The target is a metallopeptidase family protein from Actinomycetes: MVDVSPERFDALVDEAIDRIPTQFLDQLDQVIIQVHPYNLDEPTLLGLYEGIPLTERSNNHWGPPDQISLYRDMLCRISRTEEELVEQIRVTLLHEIGHYFGLEEEDLDRLGYG

The starting binder is an antibody Fv, numbered sequentially along each chain: VH: QVQLVQSGAEVKKPGASVKVSCKASGYTSLFFSLNWMRQAPGQGLEWMGWILTFVGRPKYADKFQGRVTFTLDTSISTAYMELSRLRSDDTAVYYCARDDLDKQVIDYWGQGTLVTVSS VL: DVVMTQSPLSLPVTLGQPASISCRSSQSLDRSSGNSGLHWYLQKPGQSPQLLIYKGSNRFSGVPDRFSGSGSGTDFTLKISRVEAEDVGVYYCMQNFKSPGTFGQGTKLEIK

Predicted starting complex, target first:
């Protein structure tokens, strides 16, 4: 597993975001990306999309913005180098962005982001 | 090798609509967008928008919002651009072009479709 | 929108001589990876545009090595080391770092 400070992890997240197609980033201006050490309910998760998918939105969406959570401890555990970590973050973000578009797990697997 | 083949030239009257097709072949992945550009006679390139091929979600340039529609027919690997309420200043060559989302560059262009709007 | 400004707009060149085209953007196009969201296209007379250089300096497949791209930040250059007759046309810089993607006005290269 790779050992990075929280500050270094955040920098690697920024690098991963820079590798995401601008077409997807345009859609994320209403979505907050946050980092947590782990998910309390499912500690093996790499990431999680929380919110109403684009296909189900209504005019009365109330409450906090949709968010994508990244789970630092598990991402670091499965990565051997910082470059592998950046790639894992990128893939995890693209996977969760797929959920924002309303894609199911089968669709994400078919696109290579499962 | 990726190819984009567009439908033939069109002559239209003001107020009509036009639908240009773009058939894609030779790709190995659907992880791309198809962009639509136009070029008026003697002028530069103008971006009209794109459509994400794997989900069919379009984005339109503000100038064209409300007049243009992008669609896909994935069964025949063909994208369409429909522009309504045509004006004489819509006379241009219309291009589709592939943006490979992994490389993040427009790498292949269709041959162009001349649309002439005259009364 | 990011404004792309090319110079010169007209570039007459003697065969076999070098040519240089400048492109300036209204904001930086640098990615954190070190690549630029800046690309160069050639539109030969009567043809659609074709990709020459992508991400600042990478030659696309089949592009002769007499073409090179350089620059960073807001200032970019396309160079042709020795102009050939087949190089005539309009050259465009294009950025896709910020949405929407935008093109420069074009530089018409002619043989004098």
């Amino acid at each position: 597993m790779v050992d990075v400070s929280p500050e270094r992890f955040d920098a690697l997240v920024d690098e991963a975001i820079d590798r995401i197609p601008t077409q997807f980033l345009d859609q994320l201006d209403q979505v907050i990306i946050q980092v947590h050490p782990y998910n309390l309910d499912e500690p093996t998760l790499l990431g999680l999309y929380e919110g109403i998918p684009l296909t189900e939105r209504s005019n009365n969406h109330w409450g906090p913005p949709d968010q994508i959570s990244l789970y630092r401890d598990m991402l670091c555990r499965i990565s051997r180098t910082e470059e592998e970590l950046v790639e894992q973050i990128r893939v995890t973000l693209l996977h969760e962005i797929g959920h924002y578009f309303g894609l199911e797990e089968e669709d994400l697997d078919r696109l290579g982001y499962g | 090798q990726v190819q984009l083949v567009q439908s033939g030239a069109e002559v239209k009257k003001p107020g009509a609509s036009v639908k240009v097709s773009c058939k894609a072949s030779g790709y190995t992945s659907l992880f791309f967008s198809l962009n639509w550009m136009r070029q008026a006679p003697g002028q530069g390139l103008e971006w009209m928008g794109w459509i994400l091929t794997f989900v069919g979600r379009p984005k339109y340039a503000d100038k064209f919002q409300g007049r243009v529609t992008f669609t896909l027919d994935t069964s025949i690997s063909t994208a369409y651009m429909e522009l309504s309420r045509l004006r004489s200043d819509d006379t241009a060559v219309y291009y589709c072009a592939r943006d490979d989302l992994d490389k993040q560059v427009i790498d292949y262009w269709g041959q162009g479709t001349l649309v002439t709007v005259s009364s | 929108d990011v404004v792309m400004t090319q110079s010169p707009l007209s570039l007459p060149v003697t065969l076999g001589q070098p040519a240089s085209i400048s492109c300036r953007s209204s904001q930086s196009l640098d990615r954190s990876s070190g690549n630029s969201g800046l690309h160069w296209y050639l539109q030969k007379p009567g043809q659609s545009p074709q990709l020459l250089i992508y991400k600042g300096s990478n030659r696309f497949s089949g592009v002769p090595d007499r073409f090179s791209g350089s620059g960073s930040g807001t200032d970019f250059t396309l160079k042709i080391s020795r102009v050939e007759a087949e190089d005539v046309g309009v050259y465009y810089c294009m950025q896709n770092f910020k949405s929407p993607g935008t093109f420069g006005q074009g530089t018409k290269l002619e043989i004098k």

All structures and binding effects described here are computed, not measured.

With threonine in place of heavy-chain Leu30, valine in place of heavy-chain Arg57, tyrosine in place of light-chain Ser32 and phenylalanine in place of light-chain Gly101, the binder is predicted to gain affinity over the starting design. Light-chain Phe101 rests on target Thr22, where glycine had no steady contact, and Tyr32 trades a side-chain hydrogen bond to target Asp18 for packing. Heavy-chain Val57 gives up arginine's bond to target Gln27 but still meets target Leu54 and Phe101. Added packing plausibly outweighs the lost bonds. This mutant becomes the current lead.

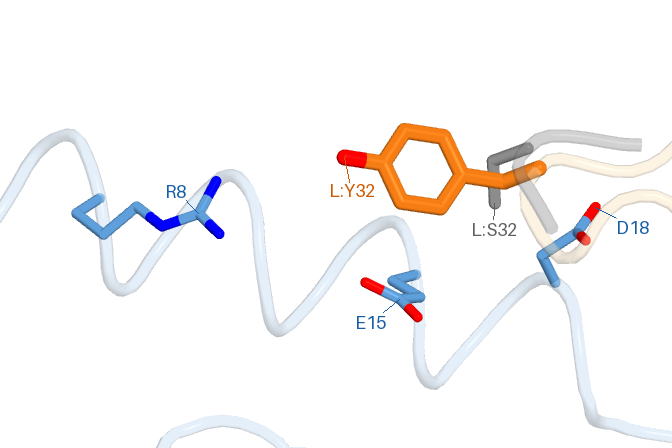
Tyrosine (orange) in place of light-chain Ser32 (gray), with target Arg8, Glu15 and Asp18 (blue). Dashes in these pictures mark polar contacts in a single prediction; a bond that most other predictions lack is treated as absent in the text.

The heavy-chain mutant with proline in place of Ser33, methionine in place of Leu101 and leucine in place of Gln104 is a stronger predicted binder than the current lead. In CDR-H1, Pro33 exchanges a hydrogen bond to target Gln23 for packing against target Pro21, Gln23 and Phe24. In CDR-H3, the long, flexible Met101 reaches target Phe24 and Leu94 while its backbone bonds to target Arg90, and Leu104 lies along target Arg19, Ile20 and Pro21. These side chains probably fit this largely nonpolar patch better. All three are carried forward.

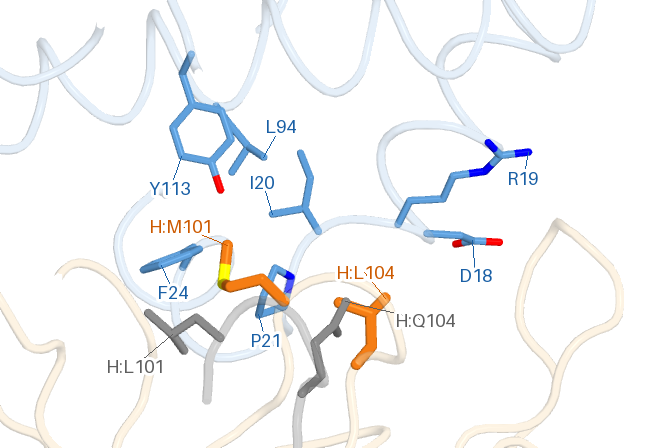
Methionine and leucine in place of heavy-chain Leu101 and Gln104, with target Arg19, Pro21, Phe24 and Leu94.

Next come leucine in place of heavy-chain Thr30, alanine in place of heavy-chain Pro33, glutamine in place of heavy-chain Leu104 and serine in place of light-chain Tyr32. The modelled hold is far looser. Ala33 only grazes target Gln23, and Gln104 bonds to the backbone of target Arg19 but covers less than leucine did. Lost nonpolar packing is the likely cost.

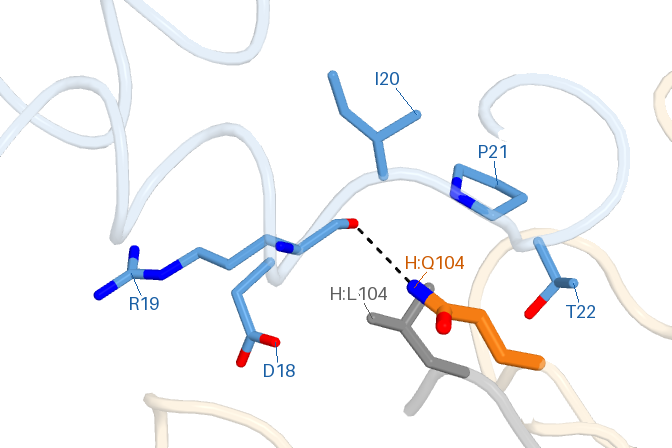
Glutamine in place of heavy-chain Leu104, with target Arg19, Ile20 and Pro21.

With leucine in place of Thr30, asparagine in place of Met101, glutamine in place of Leu104 and alanine in place of Val105, all heavy-chain mutations, the binder is expected to lose affinity. The shorter, polar Asn101 loses target Leu94 and Arg90. Gln104 bonds to the backbone of target Asp18 and Ile20, apparently without making up the difference.

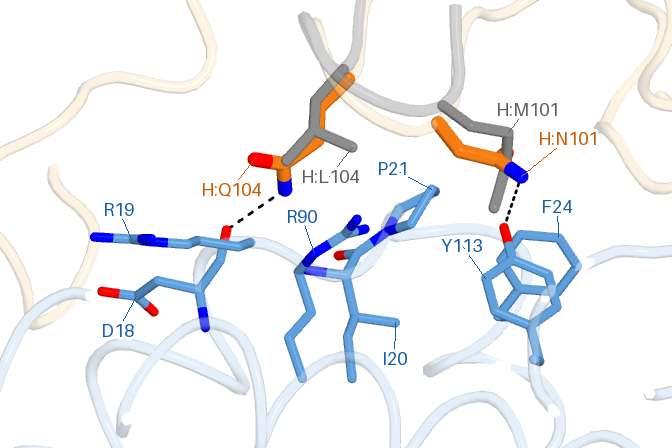
Asparagine and glutamine in place of heavy-chain Met101 and Leu104, with target Asp18, Ile20, Phe24 and Arg90.

The heavy-chain mutant with asparagine in place of Phe32, tyrosine in place of both Pro33 and Trp50, and isoleucine in place of Leu104 is a much weaker predicted binder. Tyr33 and Ile104 keep their predecessors' partners, and Tyr50 adds hydrogen bonds to target Gln23 and Asp26. Some neighboring contacts slip, including heavy-chain Met101 on target Pro21, but these hardly explain so large a drop.

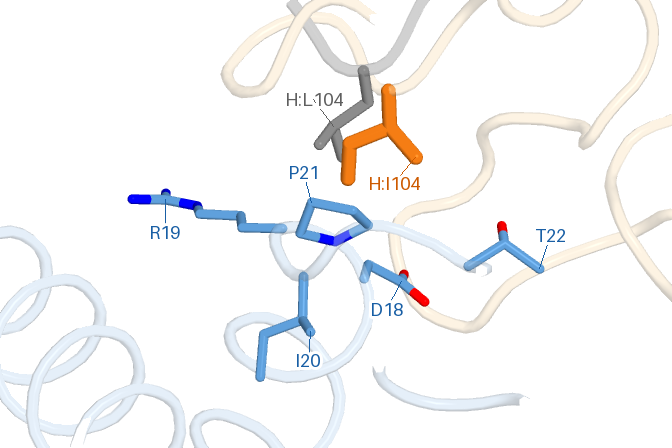
Isoleucine in place of heavy-chain Leu104, with target Arg19, Ile20 and Pro21.

Now take alanine in place of heavy-chain Val57, glycine in place of heavy-chain Asp99 and arginine in place of light-chain Tyr32. The computed grip loosens greatly. Glycine cannot supply aspartate's hydrogen bond to target Gln23, and heavy-chain Lys59 loses its salt bridge to target Asp26. A new bridge from Arg32 to target Asp14 seems poor compensation.

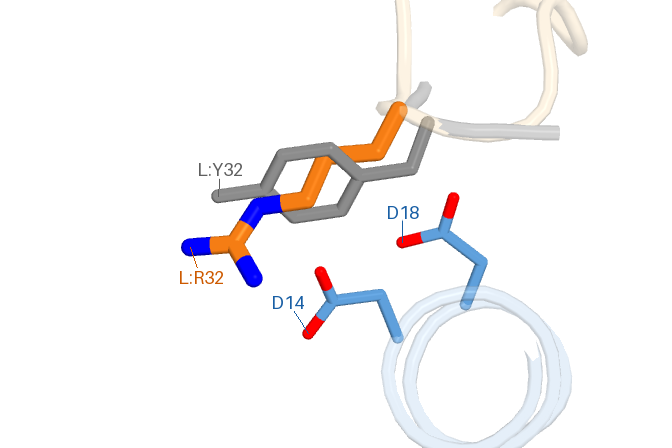
Arginine in place of light-chain Tyr32, with target Asp14 and Asp18.

With valine in place of heavy-chain Thr53, glutamate in place of heavy-chain Asp102, alanine in place of heavy-chain Val105 and serine in place of light-chain Tyr32, predicted affinity rises above the current lead's. The small hydroxyl side chain of Ser32 again bonds to target Asp18. However, Glu102 loses aspartate's salt bridge to target Arg90, and Val53 and Ala105 make no lasting target contact, so the source of the gain is unclear. This mutant becomes the current lead.

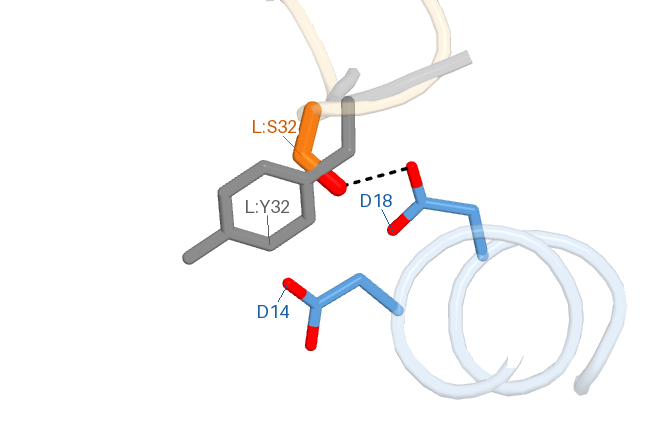
Serine in place of light-chain Tyr32, with target Asp14 and Asp18.

The heavy-chain mutant with phenylalanine in place of Ser29, isoleucine in place of Val57, threonine in place of Pro58 and leucine in place of Met101 is predicted to bind much more weakly than the current lead. Of methionine's partners, Leu101 keeps only target Pro21, and Ile57 loses target Gln27 and Leu54. Heavy-chain Phe31 and Pro33 also leave target Phe24, and uncovering that ring is probably costly.

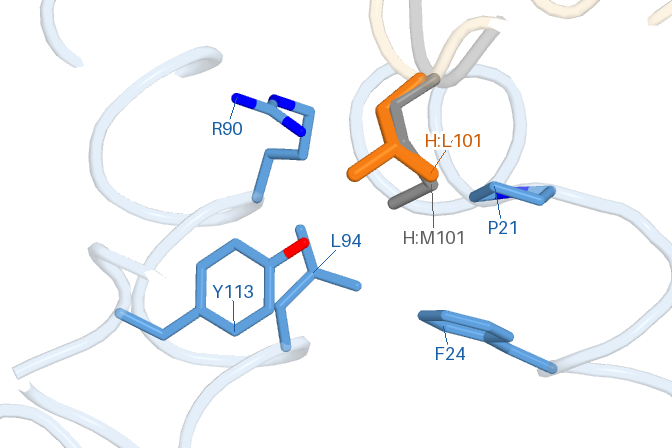
Leucine in place of heavy-chain Met101, with target Pro21, Phe24, Arg90 and Leu94.

Consider leucine in place of both Thr30 and Met101, arginine in place of Val57 and glutamine in place of Leu104, all heavy-chain reversions. The modelled hold is much looser. Arg57 regains its bond to target Gln27 but leaves target Phe101, Leu101 misses target Leu94 and Arg90, and Gln104 comes off target Ile20 and Pro21. Hydrogen bonds again seem an inadequate substitute for packing.

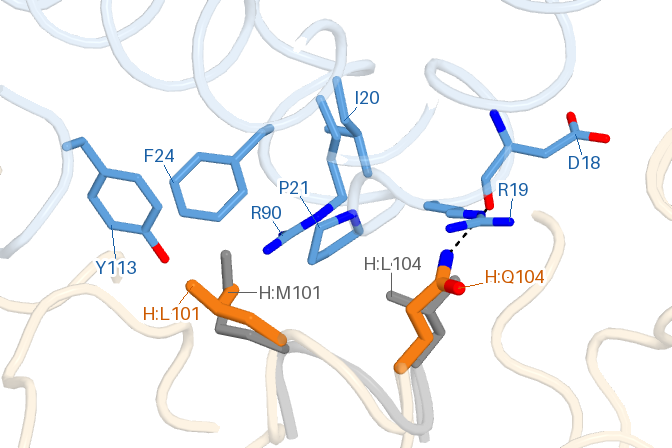
Leucine and glutamine in place of heavy-chain Met101 and Leu104, with target Ile20, Pro21, Phe24 and Arg90.

With serine in place of heavy-chain Phe31, leucine in place of heavy-chain Pro33, isoleucine in place of heavy-chain Leu104 and threonine in place of light-chain Phe101, expected affinity falls steeply. The replaced residues together covered target Arg19 through Phe24. Removing two aromatic rings may undermine that packing, but the mutant cannot be placed reliably, so its contacts are unknown.

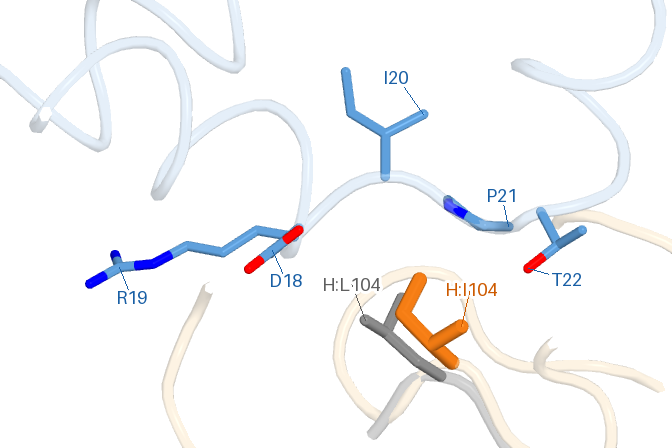
Isoleucine in place of heavy-chain Leu104, overlaid on the current lead's pose, with target Arg19, Ile20 and Pro21.

The mutant with tyrosine in place of heavy-chain Met101 and, in the light chain, histidine in place of Arg31, arginine in place of Ser33 and asparagine in place of Ser99 is a far weaker predicted binder. No trustworthy binding arrangement emerges. In the current lead, light-chain Arg31 and Ser33 bond to target Thr22 and Asp18, respectively. Those bonds may be disrupted, or rigid tyrosine may not fit where methionine did.

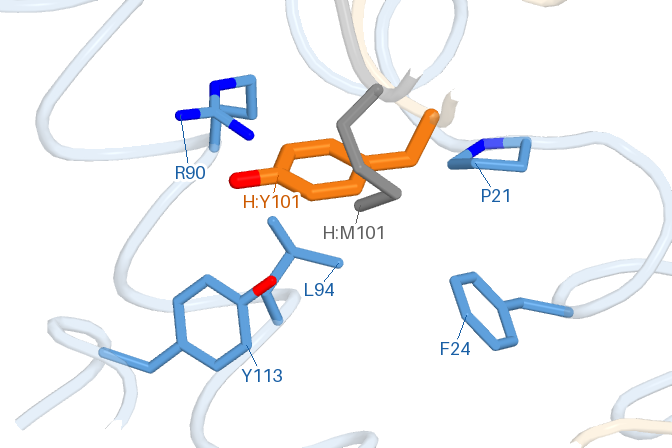
Tyrosine in place of heavy-chain Met101, with target Pro21, Phe24 and Leu94.

The next heavy-chain mutations are serine in place of Pro33, valine in place of Leu34 and leucine in place of Met101. The predicted hold is looser. Ser33 merely brushes target Gln23, and Leu101 gains target Tyr113 but loses target Phe24, Arg90 and Leu94. Heavy-chain Phe31 disengages while its neighbor Phe32 settles onto target Pro21, Gln23 and Phe24, perhaps cushioning the loss.

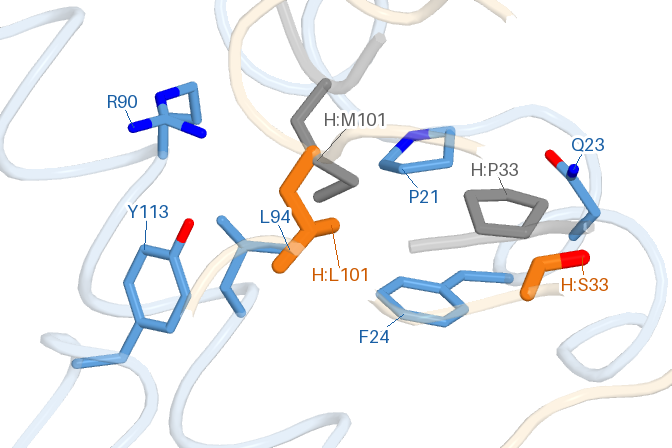
Leucine and serine in place of heavy-chain Met101 and Pro33, with target Pro21, Gln23, Phe24 and Tyr113.

With alanine in place of heavy-chain Phe31, isoleucine in place of heavy-chain Phe54, serine in place of heavy-chain Val57 and tyrosine in place of light-chain Ser32, the binder shows a large computed loss of affinity. Ala31 gives up packing against target Phe24, Leu111 and Tyr113, Ile54 loses target Asp107, and Ser57 leaves target Leu54 and Phe101. The smaller side chains probably leave hydrophobic surface uncovered.

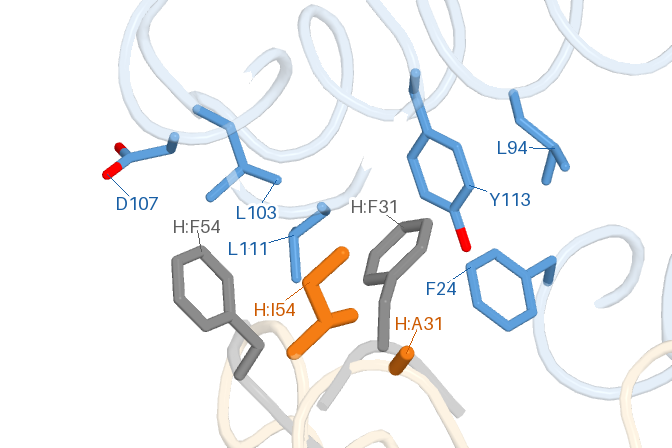
Isoleucine and alanine in place of heavy-chain Phe54 and Phe31, with target Phe24, Asp107, Leu111 and Tyr113.

The mutant with tyrosine in place of heavy-chain Phe32, leucine in place of heavy-chain Met101, glutamine in place of heavy-chain Leu104 and isoleucine in place of light-chain Ser32 is expected to bind far more weakly. Leu101 again misses target Leu94 and Arg90, and Gln104 only skims the stretch that leucine covered. Ile32 adds packing but has no hydroxyl to offer target Asp18. Any of these losses may contribute.

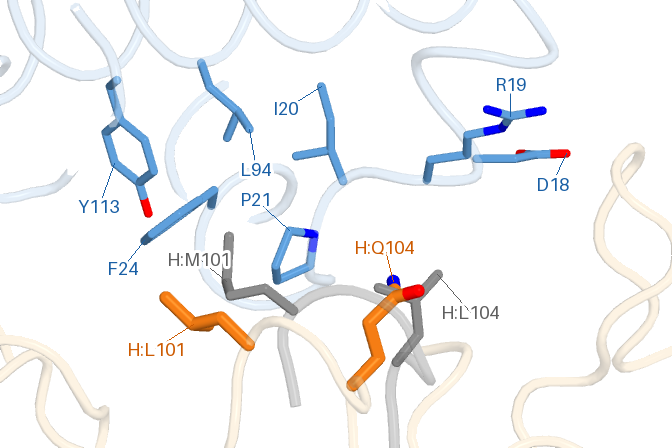
Leucine and glutamine in place of heavy-chain Met101 and Leu104, with target Arg19, Pro21, Phe24 and Leu94.

Take methionine in place of heavy-chain Val55, lysine in place of heavy-chain Leu104 and threonine in place of both light-chain Arg31 and Asn96. The modelled hold is far looser, and the bound position is too uncertain to assign contacts. Arg31 and the backbone of Asn96 both bonded to target Thr22, while Val55 lay against target Phe101 and Leu103. Disturbing these contacts, or bringing a charge near target Ile20 and Pro21, could be responsible.

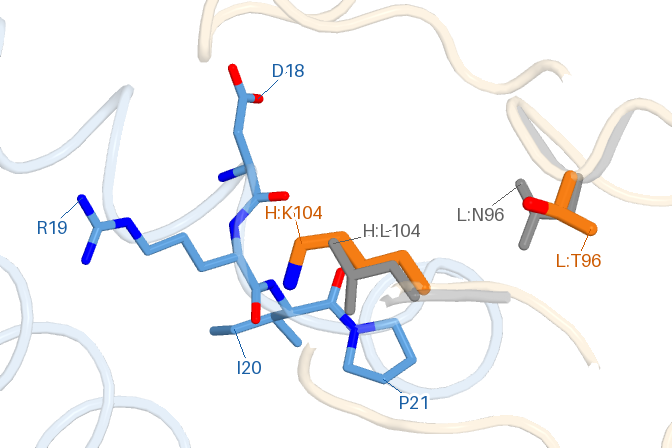
Lysine in place of heavy-chain Leu104 and threonine in place of light-chain Asn96, overlaid on the current lead's pose, with target Asp18 through Pro21.

The best design is the seventh mutant, predicted to bind far more strongly than the start, with a confidently modelled interface. It carries heavy-chain Thr30, Pro33, Val53, Val57, Met101, Glu102, Leu104 and Ala105, and light-chain Phe101.

Its sequence is: VH: QVQLVQSGAEVKKPGASVKVSCKASGYTSTFFPLNWMRQAPGQGLEWMGWILVFVGVPKYADKFQGRVTFTLDTSISTAYMELSRLRSDDTAVYYCARDDMEKLAIDYWGQGTLVTVSS VL: DVVMTQSPLSLPVTLGQPASISCRSSQSLDRSSGNSGLHWYLQKPGQSPQLLIYKGSNRFSGVPDRFSGSGSGTDFTLKISRVEAEDVGVYYCMQNFKSPFTFGQGTKLEIK

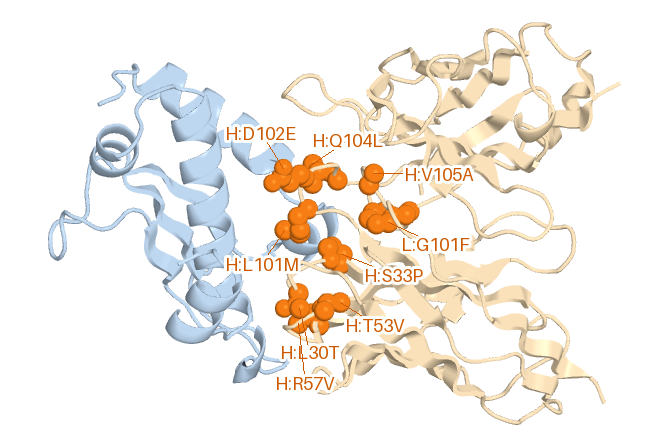
The final complex, with the target pale blue, the binder pale orange and side chains that differ from the start as orange spheres.

Because the mutations come in groups, each position's preference is an inference. The predictions favor close nonpolar packing around target Pro21 and Phe24, supplied by heavy-chain residues: an aromatic ring at 31, proline at 33, methionine at 101 and leucine at 104. Heavy-chain Leu52, Phe54, Val55 and Val57 extend this cover across target Phe101, Leu103 and Leu111, and light-chain Phe101 covers target Thr22. They also favor keeping polar partners: heavy-chain Asn35 and Asp99 for target Gln23, heavy-chain Lys59 for target Asp26, and light-chain Ser32 and Ser33 for target Asp18. They disfavor shrinking the interface aromatics, replacing heavy-chain Pro33 or Met101 even with other hydrophobic residues, and putting a polar or charged side chain at heavy-chain 104.